# Fitting a nanobody to a DUF6894 protein

The site on this target, a DUF6894 domain-containing protein from Methylobacterium, poses a mixed chemical problem. Aromatic and aliphatic side chains lie among aspartates and exposed backbone, spread over helices, strands and loops. A binder has to cover the greasy patches without leaving the polar groups beside them short of either water or a partner.

Target sequence: MPRYYFHYQDHVTSLDEDGLELADQHAARVQAVVAAAEMLKDLGGTFWDSPNWRFWVTDESGAEVCALRIAPG

Starting nanobody: QVQLVESGGGLVQAGGSLRLSCAASGFTLSRSVARWYRQAPGKEREWVAAIKVGSGSTYYADSVKGRFTISRDNAKNTVYLQMNSLKPEDTAVYYCNVFRFRVGSPSGNYWGQGTQVTVSA

A model of the two together, with the target as the first chain:
């Protein structure tokens, strides 16, 4: 199964060095939405302490599969 | 049982220095990003500095660059903020935060109680 890497950023870029094996790019996009929601849940009020959050997924070649930007309105 | 405990705050004259400590217990900091925030009375909390505890890479808000230095001691499971050339506008409660998220792994968002820094003119 291909491996996908789930990265995020506020003032600091946090790269995923472990990744997760998923069936294909579609599965990775679905997992990206789930993972972003879990990140927001765990951030809670800390979300408001940064200007914006970027969440993105790469494949084993480093190519970007998808990205999300999440920011205070 | 996870805790972050800040210490080292106090009263200092402008131009002075303080060193804040953030000691972690119940988990190991080495794969975390540790952050310092501050909040002055009547103001929103603002980000000050961050360190990737593993690699030692550091990041600073523009307002503190050149005056503040974030560091870590992995053997003591502790992060530090060295504050030099302090100004009255640095007066705030300083908070240590560790946010740790990775897909497929347990996550955490931990805050200390804060330590008061007061800089007199």
């Amino acid at each position: 199964m291909p491996r996908y890497y789930f990265h995020y950023q506020d003032h600091v870029t946090s790269l995923d060095e472990d990744g997760l094996e998923l069936a294909d790019q579609h599965a990775a996009r679905v997992q990206a939405v789930v993972a972003a929601a879990e990140m927001l849940k765990d951030l809670g009020g800390t979300f408001w302490d940064s200007p914006n959050w970027r969440f993105w997924v790469t494949d084993e070649s480093g190519a970007e599969v998808c990205a999300l930007r999440i920011a205070p309105g | 049982q996870v805790q972050l405990v800040e210490s080292g705050g106090g009263l200092v004259q402008a131009g002075g220095s303080l060193r804040l400590s953030c000691a972690a217990s119940g988990f190991t900091l080495s794969r975390s990003v540790a952050r310092w925030y501050r909040q002055a009375p009547g103001k929103e909390r603002e980000w000050v500095a961050a360190i990737k505890v593993g690699s030692g890479s550091t990041y600073y808000a523009d307002s503190v660059k050149g005056r503040f230095t974030i560091s870590r001691d992995n053997a003591k499971n502790t992060v530090y903020l060295q504050m030099n050339s302090l100004k009255p506008e640095d007066t705030a409660v300083y908070y240590c935060n560790v946010f740790r998220f990775r897909v497929g792994s347990p996550s955490g968002n931990y805050w200390g109680q804060g330590t008061q820094v007061t800089v007199s003119a």

All structures and binding effects described here are computed, and none is measured. Numbering runs sequentially along each chain, not by an antibody scheme.

In the starting model, the nanobody's CDR3 lays Phe99, Phe101 and Val103 across a surface that includes target Phe6, Tyr8, Ala35, Met39 and Leu43. Binder Val33, Lys52 and Tyr59 gather around Val12 in a target loop, while binder Arg35, Arg45 and Arg102 pair with target Asp10, Asp49 and Asp18, respectively. This sequence is the initial running best, and each design is made from the running best of the moment.

## Design 1: A34V+V103P

The A34V+V103P variant is predicted to bind worse than the running best and is dropped. Binder Ala34 in CDR1 has no steady target contact, whereas Val103 rests against target Phe6, Gln31 and Ala35. Proline removes a backbone NH and could distort CDR3, but the mutant has no reliable pose, and neither mutation can be singled out.

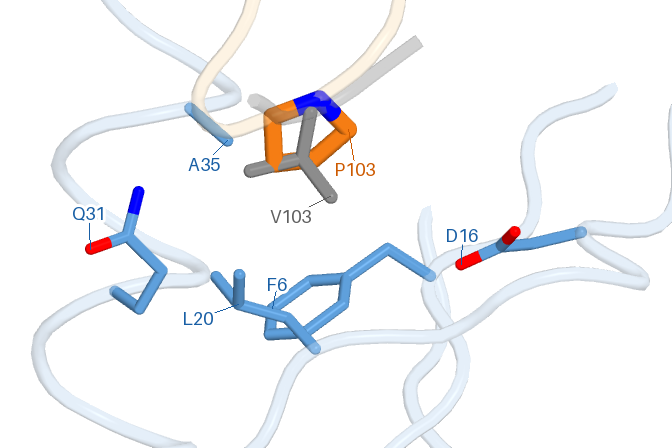
V103P near target Phe6, Gln31 and Ala35, with the old side chain gray, the new one orange and target residues blue. Only one of the repeated predictions is pictured each time, with dashes for its possible hydrogen bonds; the text counts only contacts that most of the models share.

## Design 2: V33F+K52E

The sequence containing V33F+K52E is predicted to bind more tightly and becomes the running best. In CDR1, Val33 reaches only target Val12, while Phe33 spreads along Val12, Thr13 and Ser14. In CDR2, Lys52 touches target Val12 and hydrogen-bonds to the Thr13 backbone, but Glu52 finds no steady partner. Binder Phe101 also loses its backbone hydrogen bond to target Tyr8, and Val103 leaves target Ala35. The ring's broader coverage may outweigh these losses, though the mutations are not tested separately.

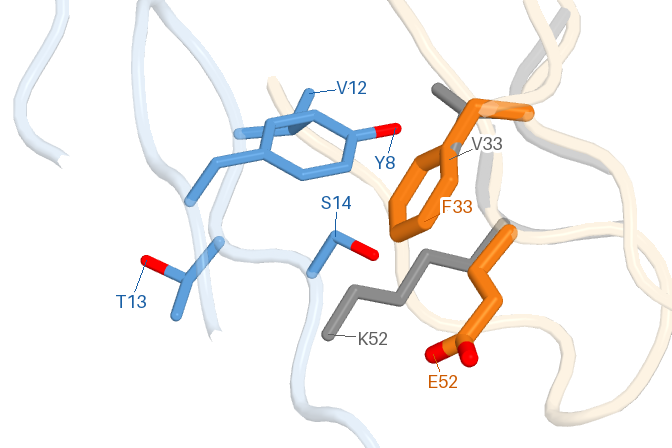
V33F+K52E beside target Tyr8, Val12, Thr13 and Ser14.

## Design 3: F101K+V103I+N109S

The modelled outcome of F101K+V103I+N109S is a large loss of binding, so the running best stays. Before mutation, binder Phe101 lies against target Tyr8, Ala35, Glu38, Met39 and Phe55, and Val103 against target Phe6. Binder Asn109 hydrogen-bonds to target Thr46 and the backbone of Asp42 and Leu43. Lysine would bring charge into a mostly nonpolar patch, and serine may fall short of asparagine's partners, but without a dependable pose these remain inferences.

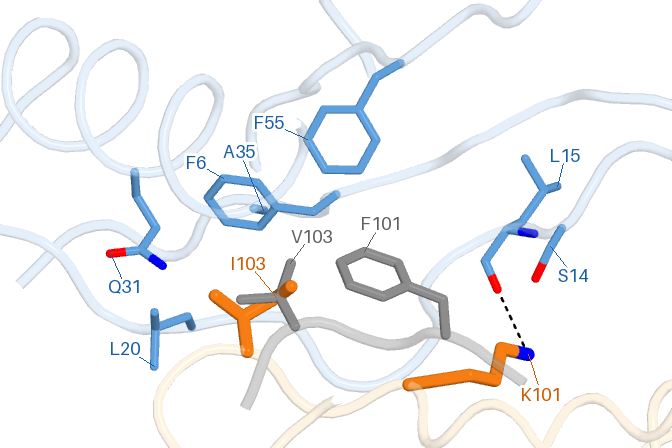
V103I and F101K among target residues including Phe6, Gln31, Ala35 and Phe55.

## Design 4: L29S

Predicted affinity for L29S is improved, and the mutation is carried forward. Neither leucine nor serine at this CDR1 position makes steady contact with the target. Elsewhere, binder Ser107 settles against target Asp42, and binder Phe99 loses touch with target Met39. The contacts do not explain the gain, which could come indirectly from the shape of CDR1.

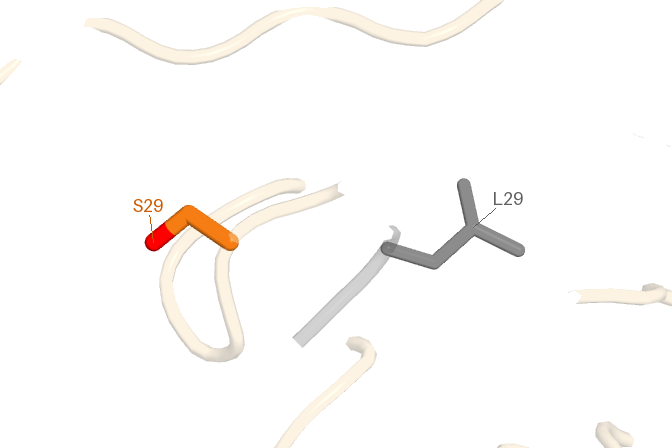
L29S, with the old binder laid onto the new pose and no target residue close enough to draw.

## Design 5: G104T

Computed against the running best, G104T is essentially flat for binding and is not kept. Threonine reaches target Leu20, where the CDR3 glycine has no steady contact. Binder Arg31 trades its salt bridge with target Asp18 for hydrogen bonds to Ser14 and the backbone of Phe6 and Ser14. Binder Phe99 and Phe101 lose contact with target Asp42 and Ala35, respectively, so gains and losses may cancel.

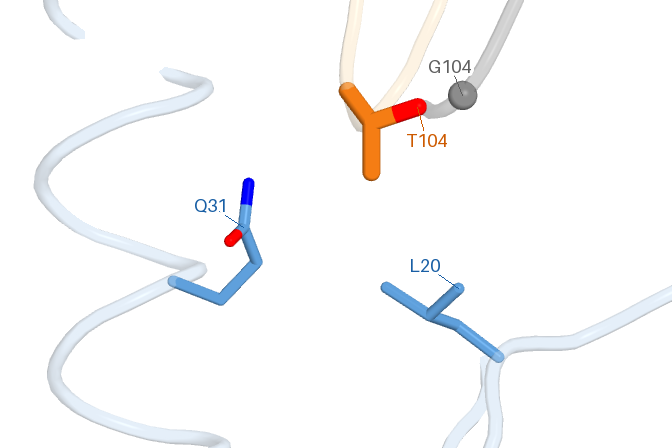
G104T beside target Leu20 and Gln31.

## Design 6: F33Y

The F33Y variant is predicted to bind far worse than the running best and is discarded. Tyrosine keeps phenylalanine's contacts with target Val12 and Ser14 and adds a hydrogen bond to the Thr13 backbone, so the contacts alone do not account for the loss. Stripping water from the hydroxyl may cost more than the new bond returns.

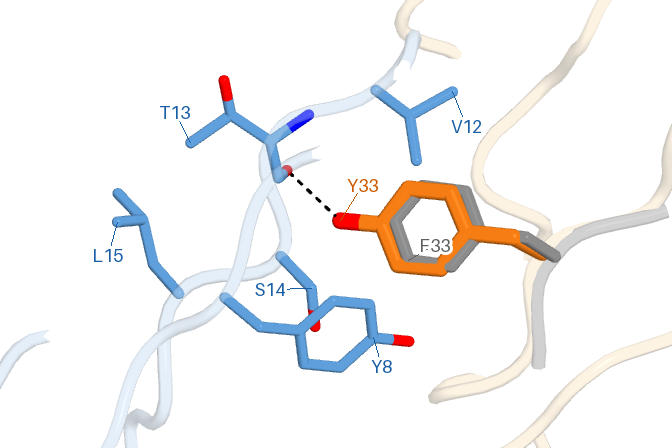
F33Y beside target Tyr8 and the loop from Val12 to Leu15.

## Design 7: R35M+F101L

The sequence containing R35M+F101L is expected to bind much more loosely and is set aside. Binder Met35 gives up the salt bridge to target Asp10 and only grazes Val12. Binder Leu101 keeps target Tyr8 and Met39 but misses Ala35, Glu38 and Phe55, suggesting that leucine is too small for this patch.

Binder Arg31 and Arg102 also lose their salt bridges to target Asp18, with Arg31 turning to target Phe6 and Ser14. Either mutation, or both, could be responsible for the result.

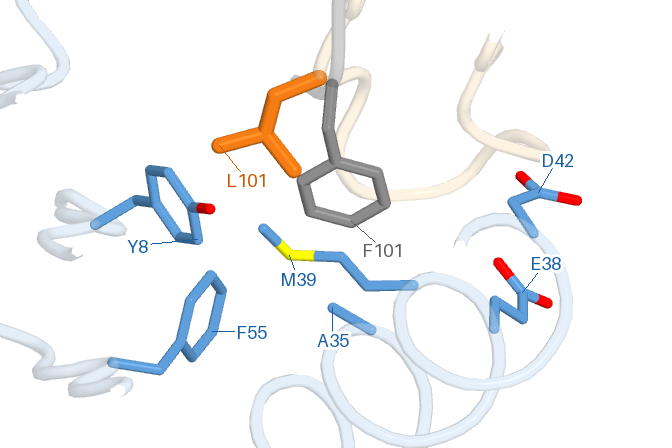
F101L among target Tyr8, Ala35, Glu38, Met39, Asp42 and Phe55.

## Design 8: R31H+R35M+Y59I

The computed outcome of R31H+R35M+Y59I is a large loss of binding, and none of the mutations is kept. The binder's arginines take with them their salt bridges to target Asp18 and Asp10, leaving His31 skimming Asp18 and Met35 leaning on Val12. Binder Tyr59 covers target Val12 and hydrogen-bonds to the Thr13 backbone, whereas Ile59 hardly reaches His11 and Val12. Polar anchoring is lost in several places at once, so the cost cannot be apportioned.

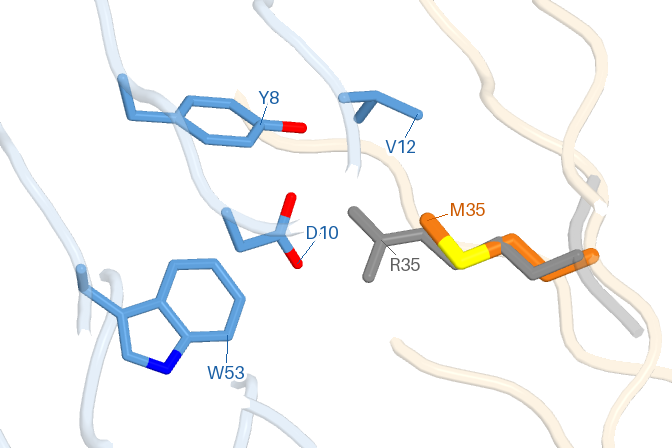
R35M near target Tyr8, Asp10, Val12 and Trp53.

## Design 9: R35H

Predicted affinity for R35H is about unaltered, and the running best stays. Histidine loses the salt bridge to target Asp10 and only brushes Val12. That bridge therefore seems dispensable, perhaps because water solvates the separate charges nearly as well. Its loss alone is unlikely to explain designs 7 and 8, although methionine could carry a cost of its own.

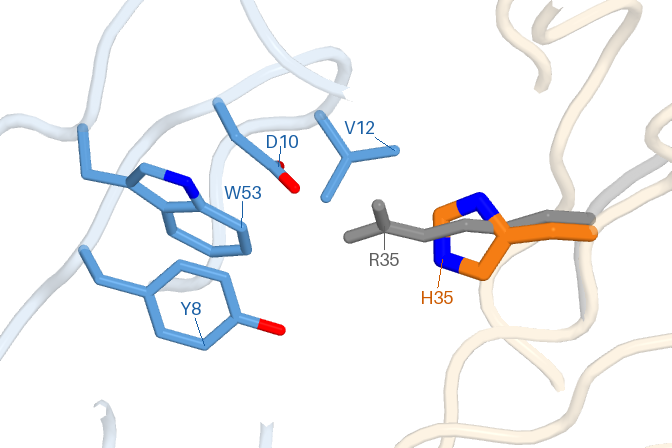
R35H near target Tyr8, Asp10, Val12 and Trp53.

## Design 10: G54S

Computed against the running best, G54S comes out about level and is not retained. Neither residue at this CDR2 position holds a target contact. Binder Arg31 again leaves target Asp18 for Phe6 and Ser14, while binder Phe99 and Phe101 slip off target Asp42 and Glu38. The arginine's shift accompanies unrelated mutations and is, by itself, no sign of a gain.

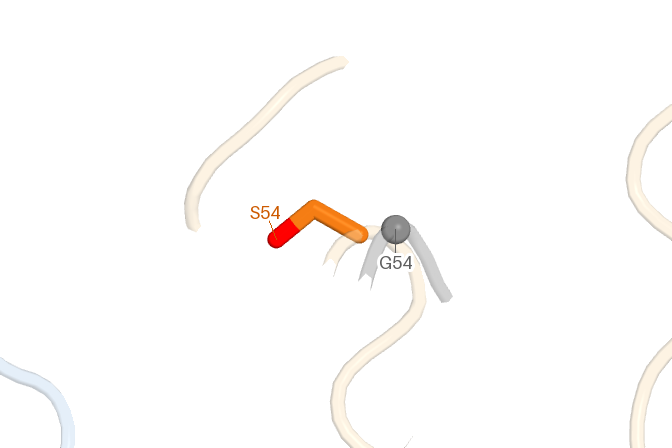
G54S, with no target residue close enough to draw.

## Design 11: R35H+F99W+G104T

The R35H+F99W+G104T variant is predicted to bind better and becomes the running best. Binder Phe99 sits against target Tyr8, Asp42 and Leu43, while Trp99 covers Met39, Asp42 and Leu43 and hydrogen-bonds to Tyr8. An indole plausibly suits this spot, offering a broad face to the helix and an NH to a polar neighbour.

Binder Thr104 meets target Leu20, His35 lacks the bridge to target Asp10, Arg31 shifts as before, and Phe101 loses target Ala35 and Glu38. Since R35H and G104T are each neutral alone, tryptophan is a plausible contributor, but it is not isolated and the gain may need the combination.

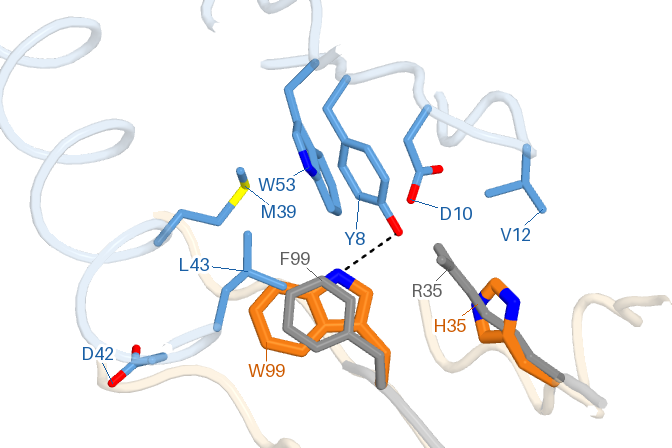
F99W and R35H among target residues including Tyr8, Asp10, Met39, Asp42 and Leu43.

## Design 12: S30I+Y59R+V103I

The sequence containing S30I+Y59R+V103I is predicted to bind far more loosely and is dropped. In the running best, Ser30 just grazes target Asp18, Tyr59 holds target Val12 and Thr13, and Val103 touches target Phe6 while its backbone hydrogen-bonds to Gln31. Arginine would replace a flat ring with a flexible charge, and isoleucine might crowd Phe6, but the mutant cannot be placed reliably enough to tell.

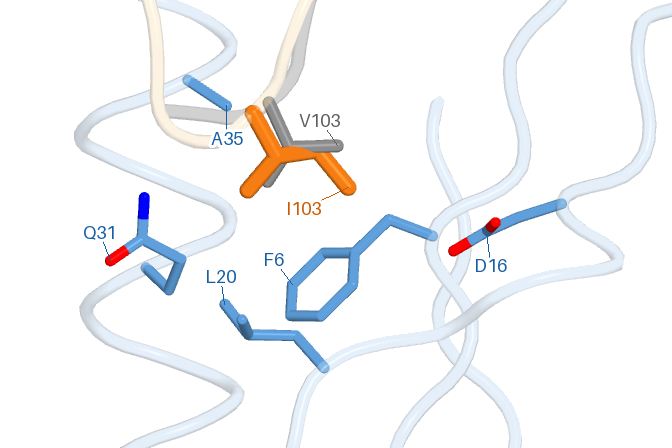
V103I near target Phe6, Asp16, Leu20, Gln31 and Ala35.

## Design 13: R31Q+S107Y

The modelled outcome of R31Q+S107Y is a large loss of binding, leaving the running best unchanged. Binder Arg31 forms a salt bridge with target Asp16 alongside its hydrogen bonds to Phe6 and Ser14, but the shorter, neutral glutamine merely brushes Glu17. Binder Ser107 nestles against target Asp42 with a backbone hydrogen bond, an approach that bulky tyrosine does not reproduce. Binder Trp99 and Trp111 also lose hydrogen bonds to target Tyr8 and Thr46. Both mutations may contribute.

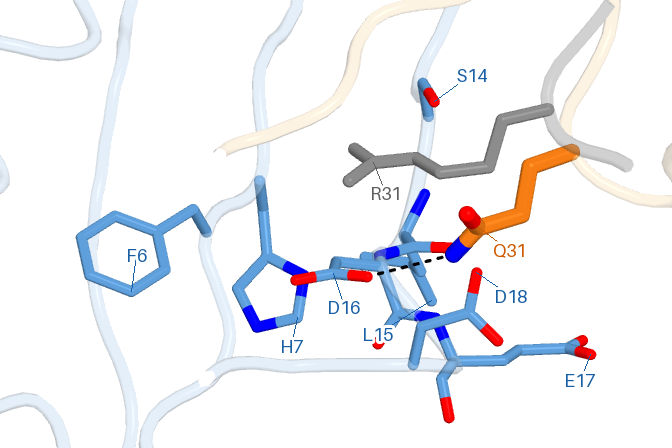
R31Q near target residues including Phe6, Ser14, Asp16 and Glu17.

## Design 14: Y59E

Predicted affinity for Y59E is severely compromised, so tyrosine stays. Glutamate gives up the packing against target Val12 and the hydrogen bond to the Thr13 backbone, keeping only marginal contact with His11 and Val12. Binder His35 gains a hydrogen bond to target Asp10, but Arg31 loses its bridge to target Asp16. A carboxylate is probably poor cover for a valine in an already acidic loop.

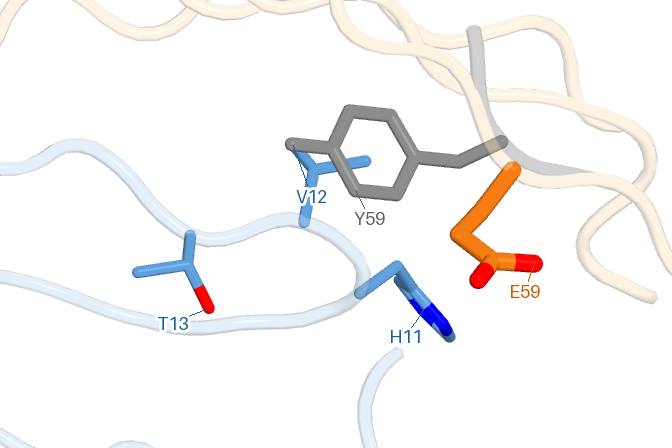
Y59E beside target His11, Val12 and Thr13.

## Design 15: R31N+W99F+V103T

Computed against the running best, R31N+W99F+V103T is negative for binding and is not kept. Binder Asn31 holds none of arginine's contacts, and Phe99 touches target Tyr8, Met39 and Leu43 without tryptophan's hydrogen bond. Binder Thr103, similar in shape to valine, preserves the contacts with target Phe6 and Gln31. This points toward binder positions 31 and 99 without separating them.

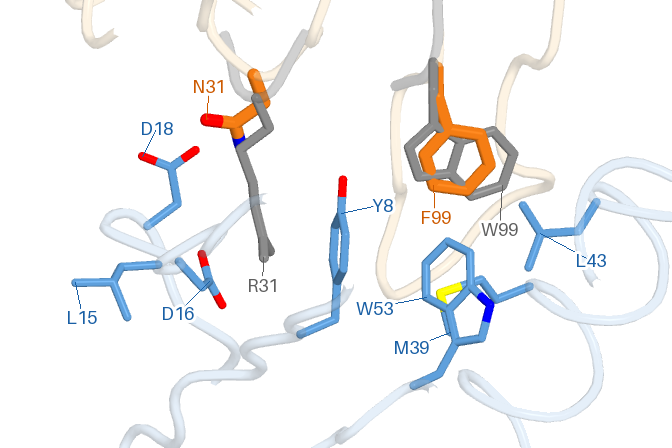
W99F and R31N with target residues including Tyr8, Asp16, Met39 and Leu43.

## Design 16: F33Y

The F33Y variant, now built on design 11, is predicted to bind far worse and is discarded. The ring still lies on target Val12 and Ser14, and this time the added hydrogen bond goes to Ser14. The same loss in a different background supports the inference that a hydroxyl is costly here even when it finds a partner.

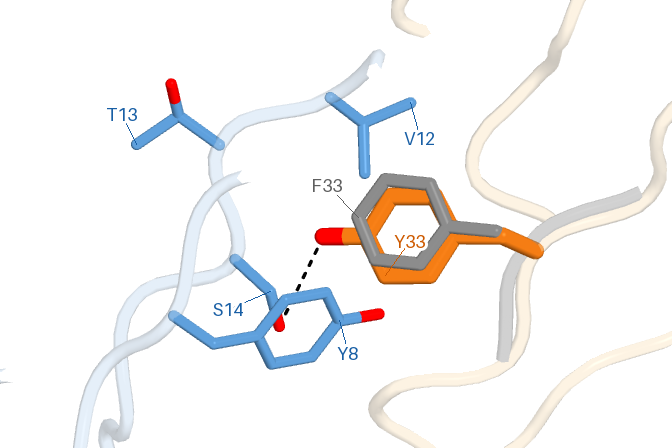
F33Y beside target Tyr8, Val12, Thr13 and Ser14.

## Design 17: Y59W

The sequence containing Y59W is expected to bind much more loosely and is not retained. Tryptophan still covers target Val12 but lacks the hydrogen bond to the Thr13 backbone. Together with Y59E, this suggests that the position needs both a ring of suitable size and a well-placed hydroxyl.

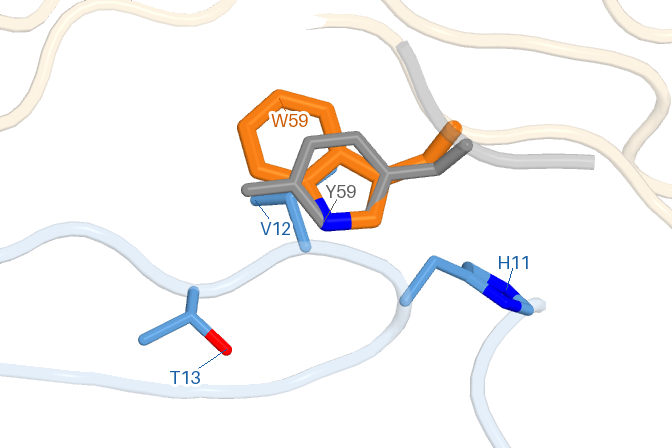
Y59W beside target His11, Val12 and Thr13.

## What this target wants from a binder

The overall best is design 11, carrying L29S+V33F+R35H+K52E+F99W+G104T. It is predicted to bind far better than the starting nanobody, with a confidently modelled interface.

Final sequence: QVQLVESGGGLVQAGGSLRLSCAASGFTSSRSFAHWYRQAPGKEREWVAAIEVGSGSTYYADSVKGRFTISRDNAKNTVYLQMNSLKPEDTAVYYCNVWRFRVTSPSGNYWGQGTQVTVSA

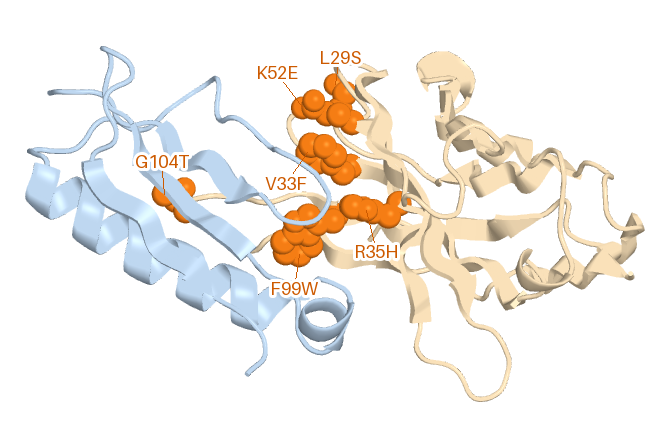
The whole final complex, with the target pale blue, the binder pale orange and side chains that differ from the start as orange spheres.

Along the target loop from Val12 to Asp16, the predictions favor a plain phenyl ring at binder position 33 and a tyrosine at 59, the preferences best supported by single mutations. They also favor a long, positive Arg31 reaching target Asp16 and nearby backbone, though it is only ever replaced alongside other residues. Away from the interface, serine is preferred to leucine at binder position 29.

Over target Tyr8, Met39 and Leu43, the favored design places large aromatics, Trp99 and Phe101, with compact Val103 and Thr104 meeting target Phe6 and Leu20. The binder's small, polar Ser107 and Asn109 hold the target helix around Asp42. These preferences rest largely on combined mutations. Framework Tyr37, Arg45, Trp47 and Trp111 complete the interface but are untested.

The predictions argue against a hydroxyl on the ring at binder position 33, against glutamate or tryptophan at 59 and, more tentatively, against a smaller or charged residue at 101, proline or isoleucine at 103 and bulk at 107. They favor judging each polar contact in its setting, since the salt bridge to target Asp10 can go at little predicted cost, while an added hydrogen bond can accompany a large predicted loss.